Scientist: The target is a CDI immunity protein domain-containing protein from Burkholderiaceae.

Target sequence: MDYFKEAFGGFHPLFDQDAALKLALDVIFADHRLDDLISVISFEERVAGIGGEPGWIIEHREEFDEGWPQGSTFRSFVEPEVYPMENPEFYCDDKTFRRYVEAIANVYEVRHPERKQDLDRLKAALSGL

Starting nanobody, numbered sequentially along the chain: QVQLQESGGGLVQAGGSLRLSCAASGSGFIIITMGWYRQAPGKEREFVATIAIGGRTNYADSVKGRFTISRDNAKNTVYLQMNSLKPEDTAVYYCAVKVLNLSSGYKIKYYWGQGTQVTVSS

Predicted structure:
Amino acid sequence: MDYFKEAFGGFHPLFDQDAALKLALDVIFADHRLDDLISVISFEERVAGIGGEPGWIIEHREEFDEGWPQGSTFRSFVEPEVYPMENPEFYCDDKTFRRYVEAIANVYEVRHPERKQDLDRLKAALSGL
Amino acid sequence: QVQLQESGGGLVQAGGSLRLSCAASGSGFIIITMGWYRQAPGKEREFVATIAIGGRTNYADSVKGRFTISRDNAKNTVYLQMNSLKPEDTAVYYCAVKVLNLSSGYKIKYYWGQGTQVTVSS
Repeated sequence: MDYFKEAFGGFHPLFDQDAALKLALDVIFADHRLDDLISVISFEERVAGIGGEPGWIIEHREEFDEGWPQGSTFRSFVEPEVYPMENPEFYCDDKTFRRYVEAIANVYEVRHPERKQDLDRLKAALSGL
Repeated sequence: QVQLQESGGGLVQAGGSLRLSCAASGSGFIIITMGWYRQAPGKEREFVATIAIGGRTNYADSVKGRFTISRDNAKNTVYLQMNSLKPEDTAVYYCAVKVLNLSSGYKIKYYWGQGTQVTVSS
């Protein structure tokens, strides 16, 4: 079950500039990986990112990461050979990342009221962005 | 578990060349980014060069045009070709990697090598 239309207004993998982030978040929430998402937001145990099938990652910028766009703090990447995407990479800052996660979390909350406690923990982590 | 082994450091005269290597060993991971950093005595560690999955490279301004980073995916090895070396390139050079661990929840973490000394005499 996907979130694209309700959370993001749509998803066009060939053209969307933000397609890598939308895909990664859709998979994260479909797989209920809220604890993993919290760990990358909060840098728990020096976790600098997460990934999964089918070949996506979300990584947080570390102090010595260079060559990222100015002001960016998160990078999403999808392996082009797994999904044909014009924009397999998307960088954003904390505020933009928070906005995307909040959008999908709101839809998720409606669909999964039994996950309320995990969602409250995620929202608390997001408030630090 | 990732283990890093640097090699190729040494003493060289100004204007000379060296090639550093860093081999990543272990299993159950995908290497996202490999890079080189250096630290001169009494100074902070500084970025030299990185190469990311997909082949994107980045260089510190102080080494552009003189240093070339490359990657051999079959050997999980990153190389730093250092040409036109200067005394100010003298430092301990550290390999660093960011990896996705496939066997422990698909978490991304980074690791540092022990370093290799490069000394450039005038």

Colleague: Every structure and outcome here is a computed prediction, with no binding measurements behind it.

Scientist: Take K98→R/Y106→W, both in the binder's CDR3 loop. K98 forms salt bridges with target E59 and D65. Y106 lies against target G51 and G52, with a backbone-to-backbone hydrogen bond to G51.

Colleague: The pair is predicted to be very harmful. The mutant has no reliable docked position, so its contacts cannot be read. Arginine keeps the charge, but its broader tip may fit poorly between the acids. Neither swap can be blamed alone.

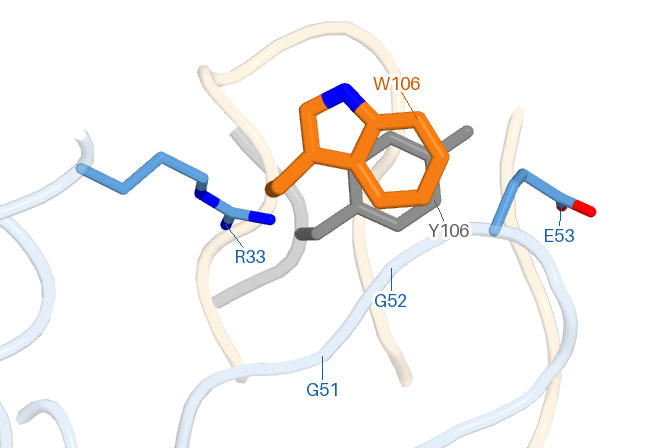
Y106→W near target R33, G51, G52 and E53, with the old side chain gray, the new one orange and target residues blue. Dashes in these pictures mark polar contacts in a single prediction; the text goes by what most predictions agree on, which may be fewer bonds.

Scientist: What about I32→G/R56→Y? In CDR1, I32 rests on target I57, and in CDR2, R56 pairs with target E89.

Colleague: This mutant is far inferior by the score, and its placement is uncertain. Giving up a hydrophobic contact and a salt bridge together may cost too much.

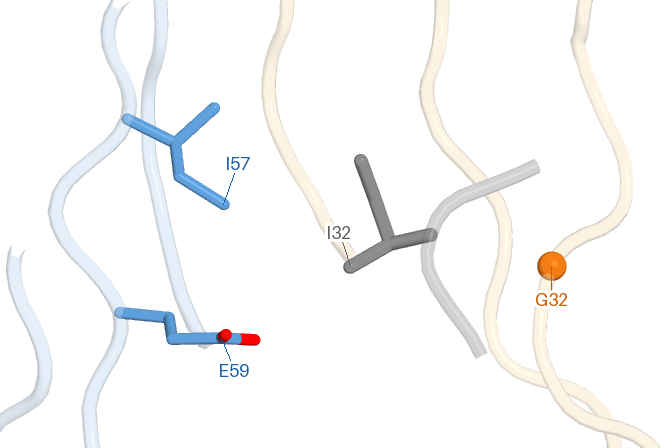
I32→G beside target I57 and E59.

Scientist: And I53→V/K98→H? I53, in CDR2, only grazes target F77, while K98 bridges target E59 and D65.

Colleague: The prediction is again very harmful, with no dependable model of the complex. Histidine is shorter than lysine and mostly uncharged, so I suspect lost salt bridges, though valine may contribute.

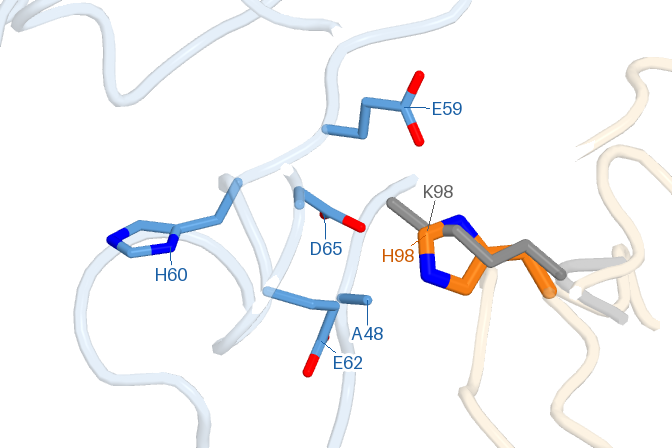
K98→H among target A48, E59, H60, E62 and D65.

Scientist: Consider Y106→D/K109→A. Y106 covers target G51 and G52. K109, also in CDR3, touches target V47 and hydrogen bonds to the backbone of E45.

Colleague: It is inferior by the score. D106 gains a salt bridge with target R33 but loses the glycine contacts, A109 makes no lasting contact, and binder K107 comes off target I50. One new charge pair apparently cannot repay those losses along the target's strand.

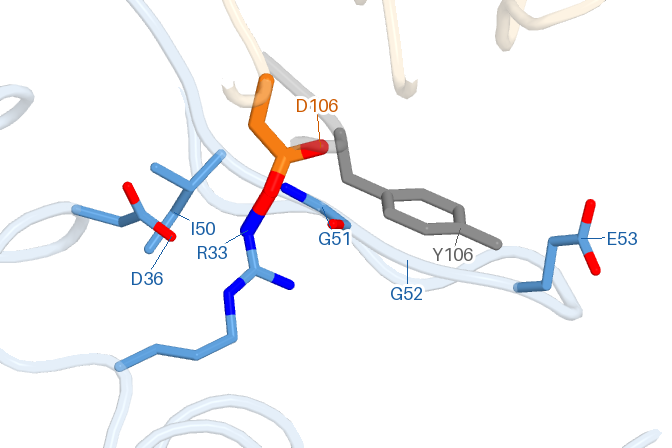
Y106→D with target R33, D36, I50, G51, G52 and E53.

Scientist: How does Y106→Q/I108→P fare? Y106 bonds to target G51. I108, in CDR3, pairs its backbone with target A48 and G49 and packs against both, plus I50 and I57.

Colleague: Those swaps are predicted to be severely harmful, leaving the binding mode unresolved. Proline has no backbone NH to donate, so it plausibly breaks the strand pairing, although its effect is not separated from glutamine's.

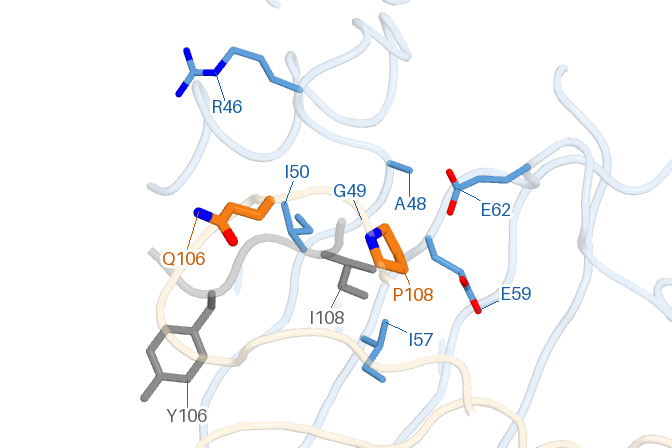
I108→P/Y106→Q, with target residues including A48, G49, I50 and I57.

Scientist: Then K98→R/I108→Y? The lysine holds target E59 and D65, and the isoleucine nestles among target A48, G49, I50 and I57.

Colleague: By the score it is far inferior, and no convincing arrangement emerges. Both replacements are bulkier and could crowd a close-fitting surface. K98→R now appears in two poor mutants, but never alone.

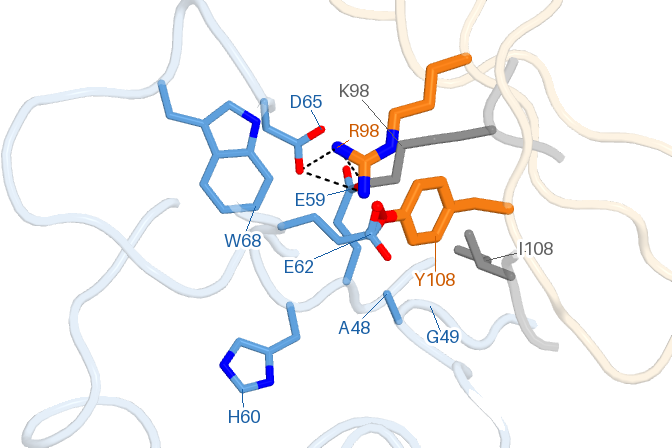
I108→Y/K98→R, with target residues including A48, G49, E59, E62 and D65.

Scientist: What does N58→R do? This CDR2 asparagine sits against target G67.

Colleague: That single swap is predicted to be very harmful. One might expect nearby target E66 to welcome a positive charge, but arginine may be too long for this spot. Without a trustworthy complex, that remains a guess.

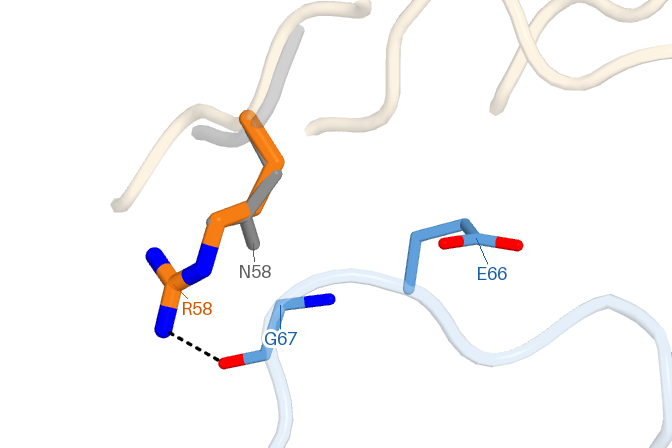
N58→R beside target E66 and G67.

Scientist: Take Y106→R/Y110→D. Y106 lies over the target glycines, and Y110, in CDR3, leans on target A48, E62 and F64.

Colleague: The mutant is inferior by a wide margin on the score, with no settled position on the target. Aspartate could be repelled by target E62 and D65, and arginine by target R33. Either or both may matter.

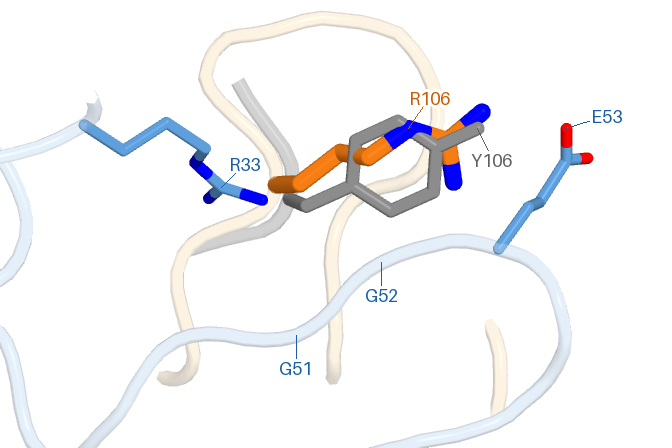
Y106→R near target R33, G51, G52 and E53.

Scientist: And A52→N/Y110→R? A52, in CDR2, has no consistent contact, while Y110 touches target A48, E62 and F64.

Colleague: This one is superior by the score and replaces the starting sequence as the working design. R110 forms salt bridges with target E62 and D65 while still touching F64. N52 just brushes target R75, E89 and Y91. Matching the acidic loop with a positive charge is the likelier explanation, though the swaps come together.

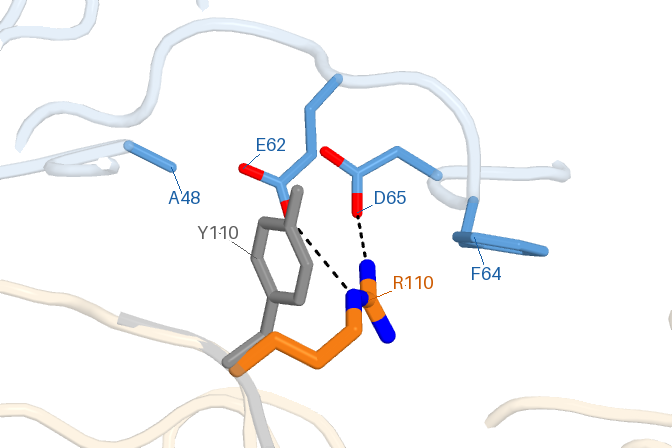
Y110→R with target A48, E62, F64 and D65.

Scientist: On that background, what about N58→H, at the asparagine resting on target G67?

Colleague: It is predicted to be helpful, and H58 joins N52 and R110 in the working design. Histidine packs against target E66 as well as G67. A compact ring seems to add contact where the longer arginine may not fit.

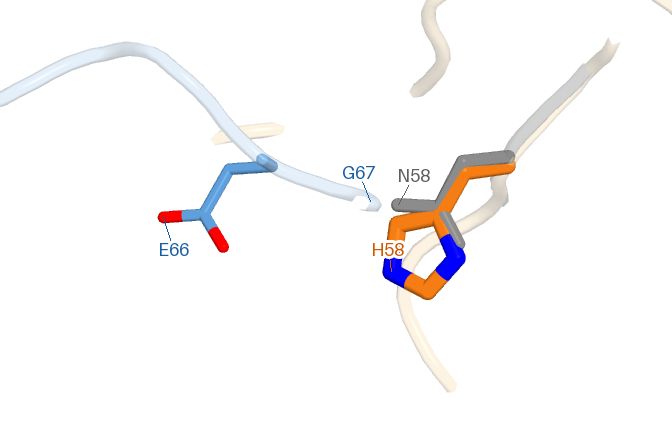
N58→H beside target E66 and G67.

Scientist: Consider R56→Q/R110→Y. R56 now only skims target E89 and Y91. R110 pairs with target E62 and D65 and touches F64.

Colleague: The score makes it far inferior to the working design. Q56 has no stable contact, Y110 packs only on target E62, and binder H58 loses target E66. Removing two positive charges from an acidic surface probably explains it. With position 56 also changed, this does not isolate the value of R110.

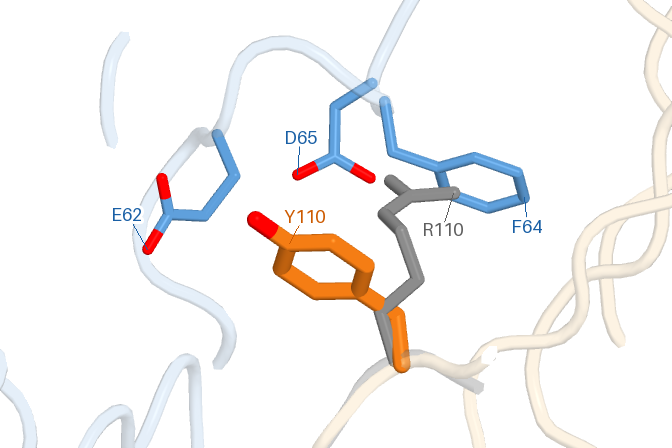
R110→Y with target E62, F64 and D65.

Scientist: How about I32→H/Y106→D? I32 touches target I57. Y106 bonds to target G51 and here spreads across G51, G52 and E53.

Colleague: The combination is predicted to be harmful. H32 still meets target I57, and D106 keeps its backbone bond and packing with G51 but loses G52 and E53. Binder I53 also leaves target F77. Histidine may be too polar a partner for I57, or aspartate may sit badly near E53.

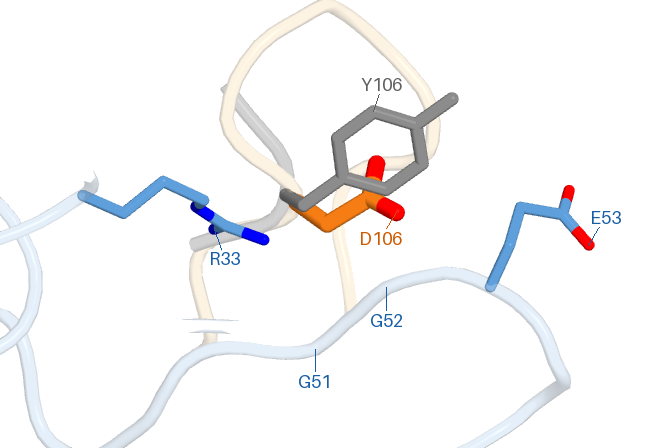
Y106→D near target R33, G51, G52 and E53.

Scientist: What happens with T33→R/I53→N? T33, in CDR1, scarcely reaches target E59, and I53 packs against target F77.

Colleague: The mutant is superior by the score, so both swaps enter the working design. Binder R33 forms a salt bridge with target E59 and lies against W68, though it comes close to the like charge of R75. N53 hydrogen bonds to target R75 and keeps the F77 contact.

Elsewhere, binder K98 gains packing on target E59 and a hydrogen bond to the H60 backbone, and binder I108 gains packing on target A48, while binder R110 loses target F64. The added polar contacts plausibly outweigh the drawbacks, but the credit belongs to the pair.

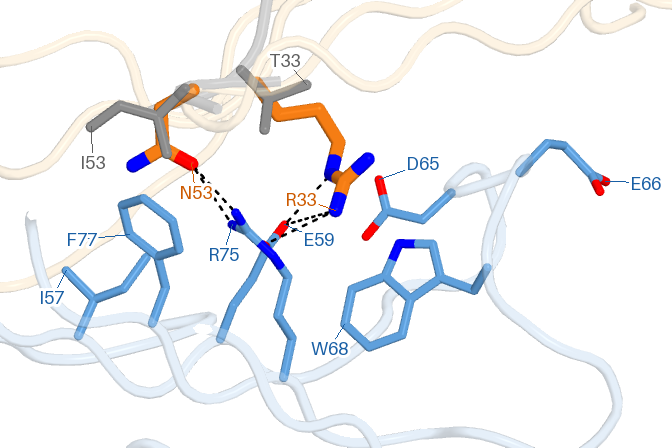
T33→R/I53→N, with target residues including E59, W68, R75 and F77.

Scientist: And Y106→A alone? The tyrosine packs on target G51 and G52 and shares a backbone bond with G51.

Colleague: It is predicted to be harmless, with no real gain, so the working design keeps Y106. A106 retains the G51 bond, and its backbone also bonds to target R33. Binder K107 loses target I50, and binder K109 comes near the like-charged target R46. The backbone seems to matter more here than the ring, which suggests that losing the ring is not by itself what hurts the earlier mutants.

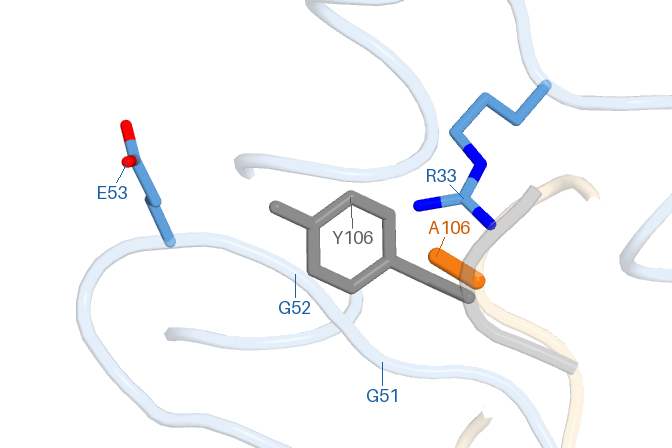
Y106→A near target R33, G51, G52 and E53.

Scientist: What about N53→G/Y106→W? N53 bonds to target R75 and touches F77, while Y106 lies on target G51 and G52.

Colleague: The score is about level, and the working design stays. G53 makes no lasting contact. W106 keeps the G51 bond and covers target G51, G52 and E53, and binder framework R45 reaches target F64. Binder R33 loses target W68, and binder K98 loses its E59 packing and H60 bond. Gains and losses may cancel. Tryptophan is tolerated here, which casts more suspicion on K98→R in the first mutant, although the background differs.

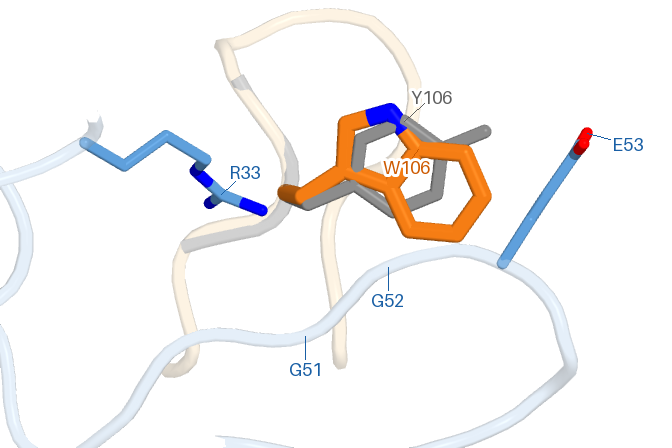
Y106→W near target R33, G51, G52 and E53.

Scientist: Which design is best overall?

Colleague: The one carrying T33→R/A52→N/I53→N/N58→H/Y110→R. It is far superior to the start by the score, and its interface is predicted with confidence.

Final sequence: QVQLQESGGGLVQAGGSLRLSCAASGSGFIIIRMGWYRQAPGKEREFVATINNGGRTHYADSVKGRFTISRDNAKNTVYLQMNSLKPEDTAVYYCAVKVLNLSSGYKIKRYWGQGTQVTVSS

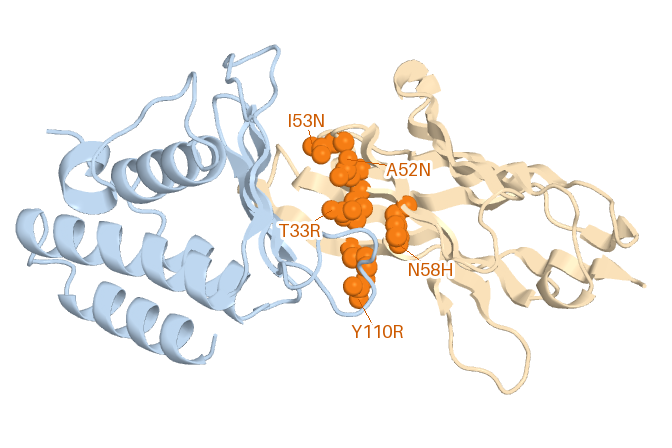
The whole final complex, with the target pale blue, the binder pale orange and side chains that differ from the start as orange spheres.

Scientist: So what does this target want from a binder?

Colleague: The predictions favor a CDR3 that runs along the target's strand, with the backbones of binder I108 and Y106 bonding to target A48, G49 and G51. Position 106 can be small or aromatic. Hydrophobic I108 and I32 cover target I57, and binder K107 pairs with target D36.

They also favor well-placed positive charges facing target E59, E62 and D65: lysine at 98 and arginine at 33 and 110. Binder framework aromatics Y37 and W112 pack on target F64, and F47 on E66. A compact histidine at 58 suits target E66 and G67. Asparagine at 53 serves target R75 and F77, though it may be dispensable.

The clearest thing to avoid is arginine at 58. On the weaker evidence of paired swaps, the predictions also discourage replacing K98, I32 or R56, putting proline or tyrosine at 108, and placing aspartate at 106 or 110.